Side-chain swaps in a minibinder for a ribosomal protein bS18 acetyltransferase

The binder covers a mixed surface of [ribosomal protein bS18]-alanine N-acetyltransferase from Pseudomonadota, made of one face of a helix, the strands beside it and neighbouring loops. Nonpolar side chains fill the middle of this patch, and polar and charged ones line its edges. All structures and outcomes described here are computed, and none has been tested in the laboratory.

Target sequence: MRFIELEAKDLPHVQQIDKAANLTPWTLHNYQQSLEDPNHYLLGLVNDNDELIATCVYSLVMDEAEILQLVVDKNFQGNGYGYLLLKQVCNILSQTATQLFLEVRVGNTTAINLYHKLGFNIVGKRKNYYHVNGKYVDAILMAKTFLTFGDEE

Starting binder, 64 residues in three helices: GLVAFLLRIIRDIVASGLTRDEKIETFRLHVRLNGSKSGLSDAEKTALFEEMAIILKERIREAQ

Predicted complex (target, then binder):
């Protein structure tokens, strides 16, 4: 397993993984726009066979960060790879950010549990934020604060 | 600049609770991600990491 910086050549494969795995996949154009955005970062996890396992797009503006998209290839789900990739993103952001935010639909208990393990806490709720299969679904806003040395809260 | 920023990242990484291997890998990713934002080629990012990793490894050793 190794982490890689995603590049333009990777994006068609990233989009294929996203489309197969997510209810709300990004388009290739969305990924291209993020790659060109000075505030967006695209990180991948690959195995020893150079297979792309998971991808994360996040933003950092000043000292505030947001997870914009996190995807695990459907054939590799259930093995802790989402946790592993997001933990590495947190390792990176702990050096540059004070807070990391994300939004997740209420029914995505697997993702919510993963975020709790990584120290995210629920900080808000948005009614009818997602529109999935003709139904509106609430979003949970979660946040992680990066502690400085010696903080005990 | 990029080098000054990365030196600050080294200071913060050394002080973190990450393992030695995590510190090195996290720094490598900082160099690649921020090197790309600064217009560096793949070869330039690799060379910059190799040079600055010497500094990082020495400061990790000194903090033990």
């Amino acid at each position: 397993m190794r982490f890689i910086e995603l590049e333009a050549k990777d994006l068609p494969h990233v989009q294929q993984i996203d489309k197969a795995a997510n209810l709300t996949p990004w388009t290739l154009h969305n990924y291209q726009q993020s790659l060109e955005d000075p505030n967006h970062y695209l990180l991948g996890l690959v195995n020893d066979n150079d297979e792309l396992i998971a991808t994360c797009v996040y933003s950092l503006v000043m000292d505030e960060a947001e997870i914009l998209q996190l995807v695990v290839d459907k054939n590799f789900q259930g093995n802790g790879y989402g946790y592993l990739l997001l933990k590495q993103v947190c390792n990176i952001l702990s050096q540059t950010a004070t807070q990391l935010f994300l939004e997740v639909r209420v029914g995505n208990t697997t993702a919510i549990n993963l975020y709790h393990k990584l120290g995210f806490n629920i900080v808000g709720k948005r009614k009818n934020y997602y529109h999935v299969n003709g139904k509106y679904v609430d979003a949970i806003l979660m946040a992680k604060t990066f502690l400085t040395f010696g903080d005990e809260e | 600049g990029l080098v000054a920023f990365l030196l600050r990242i080294i200071r913060d990484i050394v002080a973190s609770g990450l393992t030695r291997d995590e510190k090195i890998e996290t720094f490598r990713l900082h160099v690649r991600l921020n090197g790309s934002k600064s217009g560096l080629s793949d070869a330039e990012k690799t060379a910059l990491f190799e040079e600055m990793a010497i500094i990082l490894k020495e400061r990790i050793r000194e903090a033990q």

The binder's second helix supplies most of the starting contacts. Its L29 sits among target F3, L43, Q88 and I92, its E22 pairs with target K87, and its R32 and S36 meet target E5. The first helix rests against target Q95 and T96. Every swap is made in the binder, and each mutant is built from and compared with the incumbent, the best design up to that point.

The E44Q swap is predicted to enhance affinity, and this mutant becomes the incumbent. Position 44 lies in the third helix, where neither glutamate nor glutamine makes a steady contact with the target. The swap removes a negative charge at nearly constant size, but the contacts do not explain the gain.

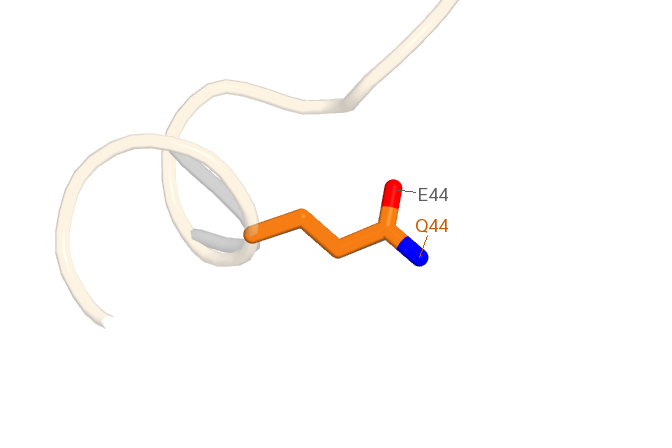
E44Q, with no target residue near enough to draw; close-ups show the old side chain in gray, the new one in orange and target residues in blue. Dashes in these pictures mark polar contacts in a single prediction; the description keeps to bonds found in a majority of the models.

With D12K, predicted binding improves, and the swap is carried forward. The aspartate in the first helix only grazes target Q95. The lysine packs against that residue, hydrogen-bonds to its backbone and forms a salt bridge with target D151, while binder R11 gains a salt bridge with target E153. A longer, positive side chain probably suits a position within reach of both Q95 and the target's acidic tail.

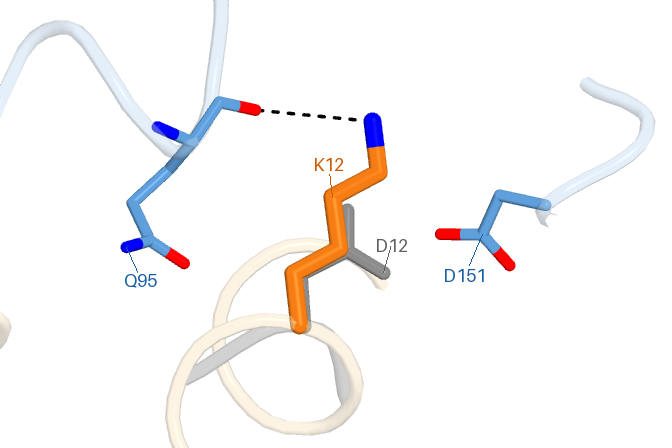
D12K with target Q95 and D151.

The I9K, E22G, K37L mutant looks like a large step backward in the predictions and is discarded. It has no reliable placement on the target, so its contacts cannot be read. In the incumbent, I9 packs against target Q95, E22 pairs with target K87, and K37 hydrogen-bonds to the backbone of target D37 and H40 while lying against P38 and Y41. Glycine and leucine cannot make those polar side-chain contacts, and lysine puts a charge in a nonpolar position, but no single swap can be blamed.

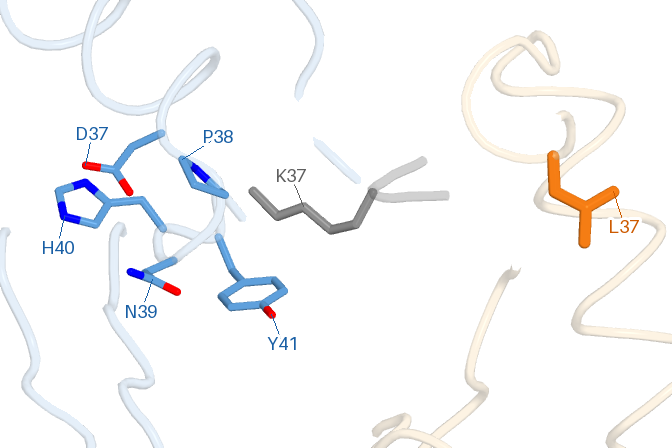
K37L laid onto the earlier design's pose, with target D37, P38, N39, H40 and Y41.

For E22R, predicted affinity declines sharply from that of the incumbent. The glutamate in the second helix forms a salt bridge with target K87, whereas the arginine finds no steady partner. The likely cause is the charge reversal, which replaces an attraction with two positive groups near one another.

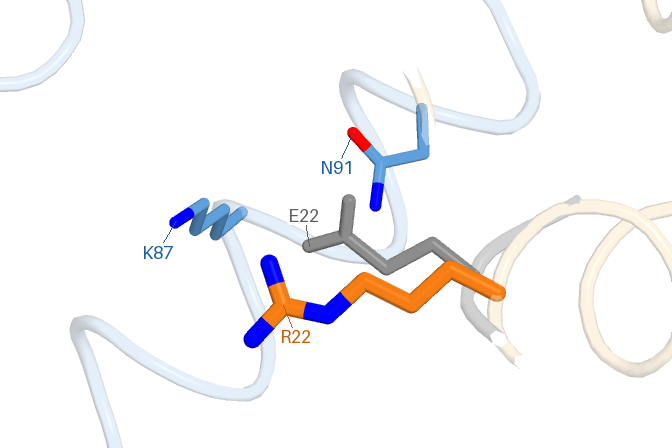
E22R with target K87 and N91.

Should L29Y be made, recognition of the target is expected to deteriorate severely. The leucine occupies the centre of the interface, against target F3, L43, Q88 and I92, and the tyrosine mutant settles into no dependable pose. A rigid ring tipped with a hydroxyl is probably a poor fit for this largely nonpolar hollow.

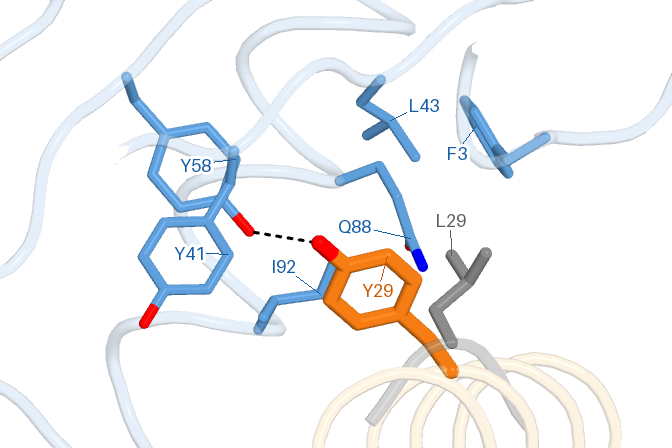
L29Y with target F3, Y41, L43, Y58, Q88 and I92.

Together, F5L, L18I and E25D are predicted to reduce affinity greatly. Binder F5 packs against target T96, a contact the smaller leucine does not keep, although binder I9 now reaches T96. The isoleucine at loop position 18 touches target N91 as the leucine does. At position 25, the shorter aspartate trades packing against target F3 for glancing contact with F3 and Q88. The swaps are chemically conservative, and this mutant alone cannot show which is costly.

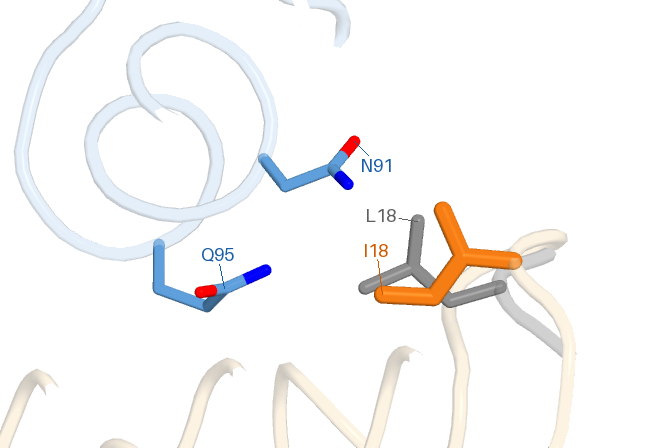
L18I with target N91 and Q95.

With I9S, predicted binding deteriorates badly. The isoleucine in the first helix packs against target Q95, which the serine scarcely reaches, and binder H30 also loses its packing against target I92. This second loss suggests that the nonpolar bulk of I9 helps hold neighbouring parts of the binder in position.

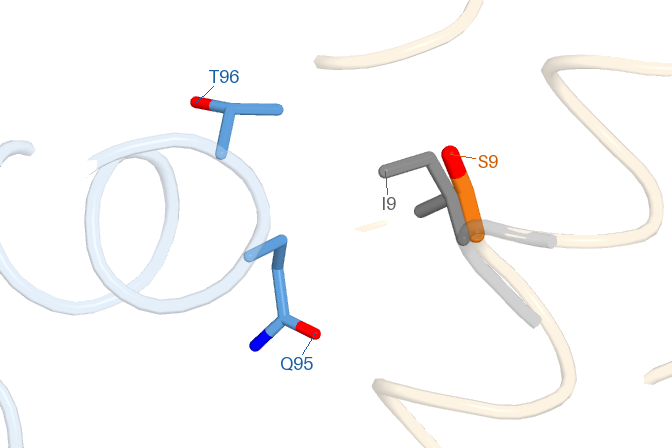
I9S with target Q95 and T96.

The A53L mutant looks level with the incumbent in predicted binding and is not adopted. Neither alanine nor leucine at this third-helix position has a steady contact with the target. The added bulk appears to be tolerated but to contribute nothing to the interface.

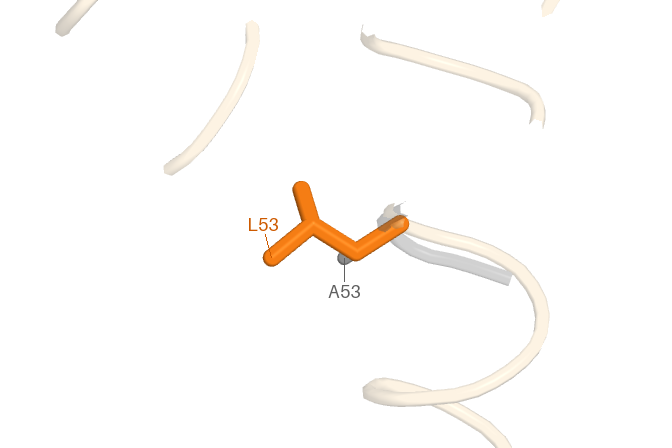
A53L, with no target residue near enough to draw.

For E25D alone, predicted affinity shows no real departure from the incumbent, which stays. The aspartate again gives up packing against target F3 and only brushes F3 and Q88. Meanwhile binder L29 gains contact with target I4, and binder R32 adds packing against target E5 and a salt bridge with target E7, which may compensate. E25D by itself therefore does not account for the large loss seen when it accompanies F5L and L18I.

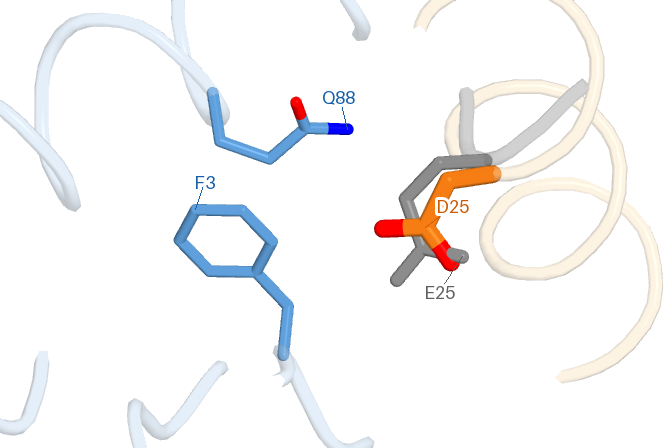
E25D with target F3 and Q88.

Should R11W, I13M and E22D be made together, recognition is expected to continue much as before, and the incumbent is retained. The tryptophan loses the salt bridge from binder R11 to target E153, and the methionine packs against target Q95 as the isoleucine does. The aspartate keeps the negative charge at position 22 but makes only faint contact with target K87 and N91. Unless the swaps offset one another, the charge at 22 may matter more than a close salt bridge.

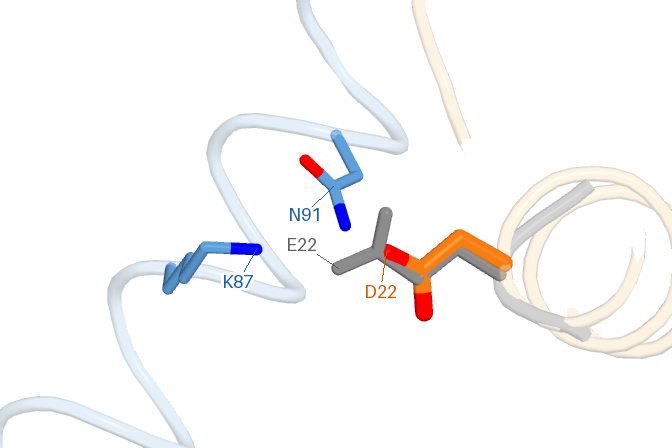
E22D with target K87 and N91.

The E25Y swap is predicted to be strongly affinity-reducing. Locally the tyrosine does more than the glutamate, keeping contact with target F3, hydrogen-bonding to its backbone and reaching target R2. Elsewhere, binder F5 leaves target T96, binder K12 loses its hydrogen bond to the backbone of target Q95, and binder E22 parts from target K87. The large ring probably shifts the binder at the expense of these contacts.

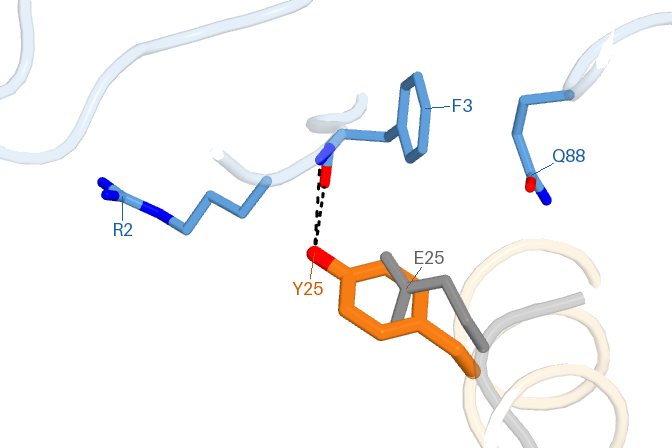
E25Y with target R2, F3 and Q88.

With R32K, S36K and K37R, predicted binding deteriorates steeply. The lysine at 32 has little contact with target E5, the arginine's salt-bridge partner, while the lysine at 36 forms a salt bridge to E5 in place of the serine's hydrogen bond. The arginine at 37 still packs against target P38 and Y41 and bonds to the backbone of H40, but it exchanges the backbone bond to D37 for one to P38 and adds a hydrogen bond to Y41. Binder F5 and R11 lose target T96 and E153, respectively. The extra positive charge evidently does not rescue this arrangement, though the swaps cannot be judged separately.

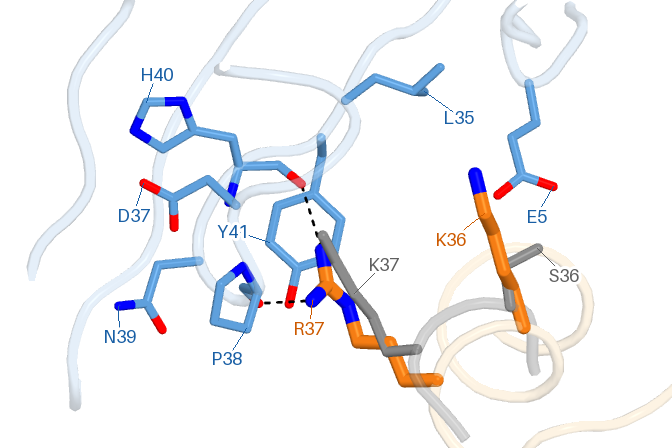
K37R and S36K with target E5 and the stretch from P38 to Y41, along with L35 and D37.

The L18I, E25D, K45H mutant looks like a step backward in predicted affinity. Position 18 keeps its contact with target N91, and the aspartate at 25 again loosens from target F3 as binder R32 gains contacts with target E5 and E7. The shorter, mostly uncharged histidine loses the salt bridge from K45, in the third helix, to target E5. Since E25D alone is neutral, that loss is a plausible cause, but L18I appears in both this and the earlier weakened triple mutant and cannot be excluded.

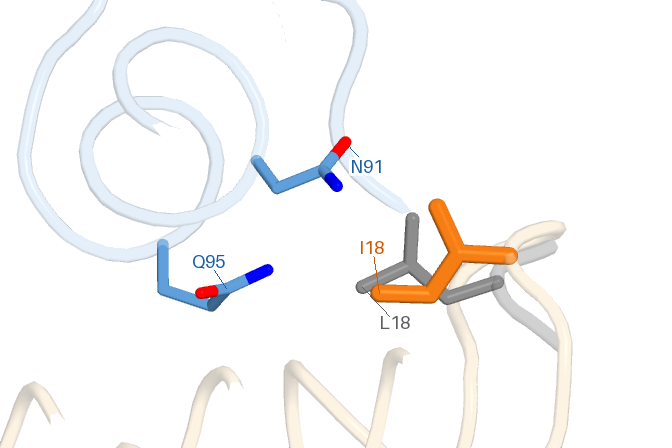
L18I with target N91 and Q95.

For L7E, R20E and S41T together, predicted affinity improves over the incumbent, and all three swaps are carried forward. These binder positions lie in the first helix, the second helix and a loop, respectively, and none has a steady target contact before or after. The binder becomes more negative and loses a nonpolar side chain, which could affect its fold or long-range electrostatics. The contacts offer no explanation and single out none of the swaps.

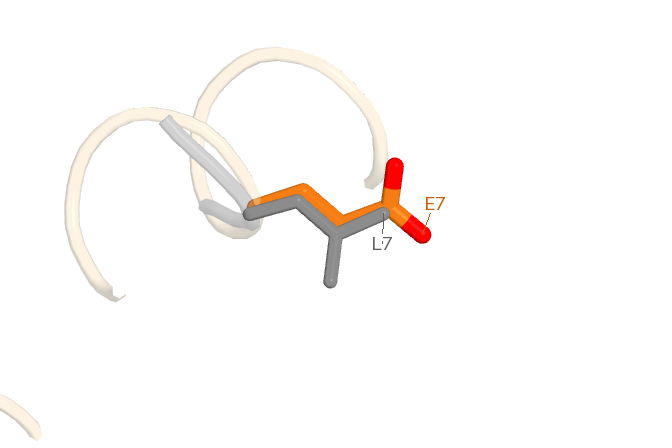
Binder swap L7E, with no target residue near enough to draw.

Should E22K be made in the new incumbent, recognition is expected to deteriorate sharply. The salt bridge with target K87 disappears, and the lysine merely skims target F3 and Q88. A new salt bridge between binder R32 and target E7 does not make up the difference. The agreement with E22R supports the inference that a positive charge is poorly suited to this position.

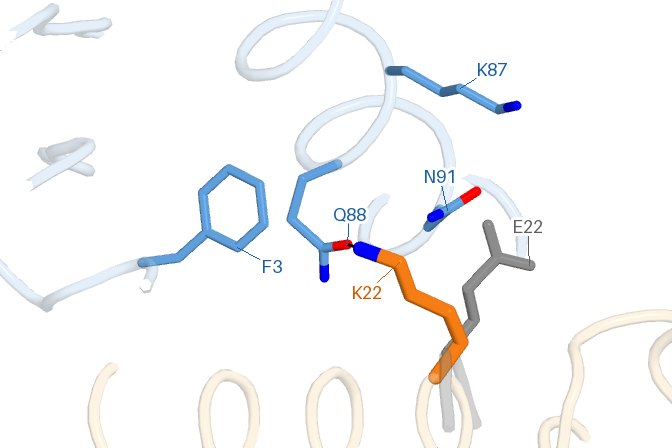
E22K with target F3, K87, Q88 and N91.

The combination of E22T, R32K and L33Y is predicted to reduce affinity heavily, and the mutant takes up no reliable position on the target. Threonine removes the charge that pairs with target K87, lysine replaces the arginine that pairs with target E5, and tyrosine enlarges a side chain packed against target E5 and Y41. All three lie along the second helix, and any could contribute.

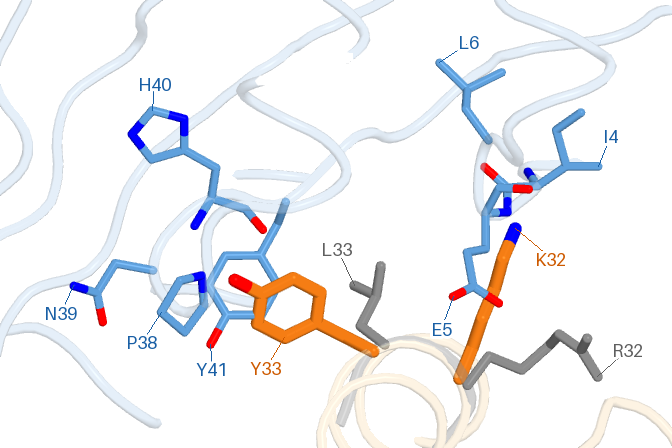
L33Y and R32K laid onto the earlier design's pose, with target I4, E5, L6, P38, N39, H40 and Y41.

With L29V, predicted binding deteriorates, though less than with L29Y. The valine retains target L43 and I92 but no longer reaches F3 or Q88. An unfavourable approach between binder D42 and target E7 also disappears, without reversing the outcome. Valine seems to underfill a hollow that tyrosine probably overfills.

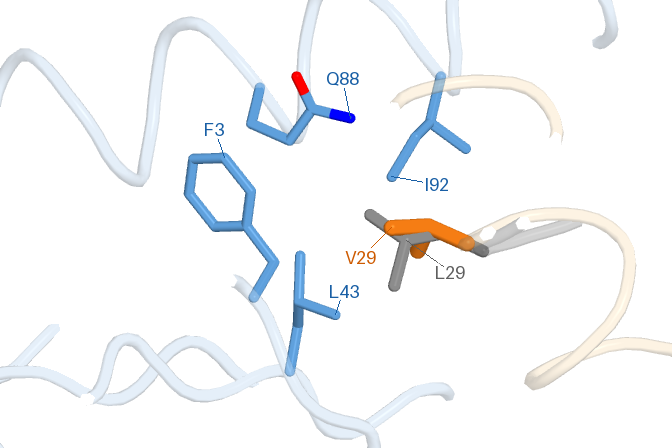
L29V with target F3, L43, Q88 and I92.

The best design overall carries E44Q, D12K, L7E, R20E and S41T. It has a confidently modelled interface and is predicted to bind far better than the starting design. Of the swapped residues, only K12 makes steady contact with the target, at Q95; the salt bridges to the acidic tail are not evident in this final structure.

Final binder: GLVAFLERIIRKIVASGLTEDEKIETFRLHVRLNGSKSGLTDAQKTALFEEMAIILKERIREAQ

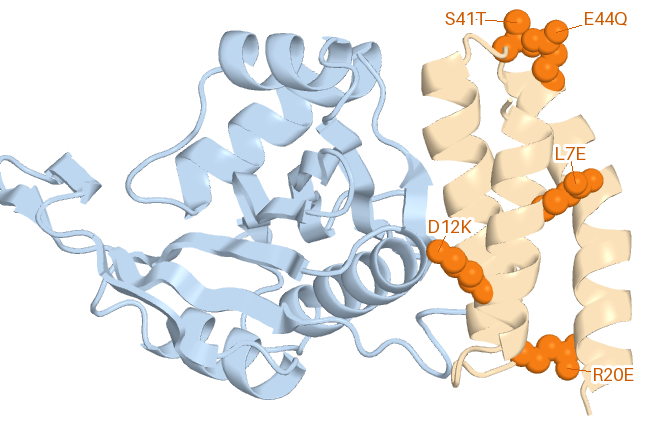
The final complex, with the target in pale blue, the binder in pale orange and side chains that differ from the start as orange spheres.

For this target, the predictions favor an interface carried by the binder's second helix. They favor leucine at 29, against target F3, L43, Q88 and I92, over both smaller valine and larger tyrosine. Position 22 suits an acidic residue facing target K87, and position 25 suits glutamate or aspartate beside target F3. In the first helix, they favor lysine at 12 to engage target Q95, and isoleucine at 9 over a small polar residue.

The favored design also keeps R32, S36 and K45 around target E5, L33 and K37 against target Y41, F5 on target T96 and L18 on target N91, although these are changed only in combinations. Its T26, R28 and H30 hydrogen-bond to the target but are never varied. The predictions argue most clearly against a positive charge at 22, tyrosine at 25 or 29, and loss of nonpolar bulk at 9 or 29. They also favor exploring positions away from the interface, where some swaps help for reasons the contacts do not reveal.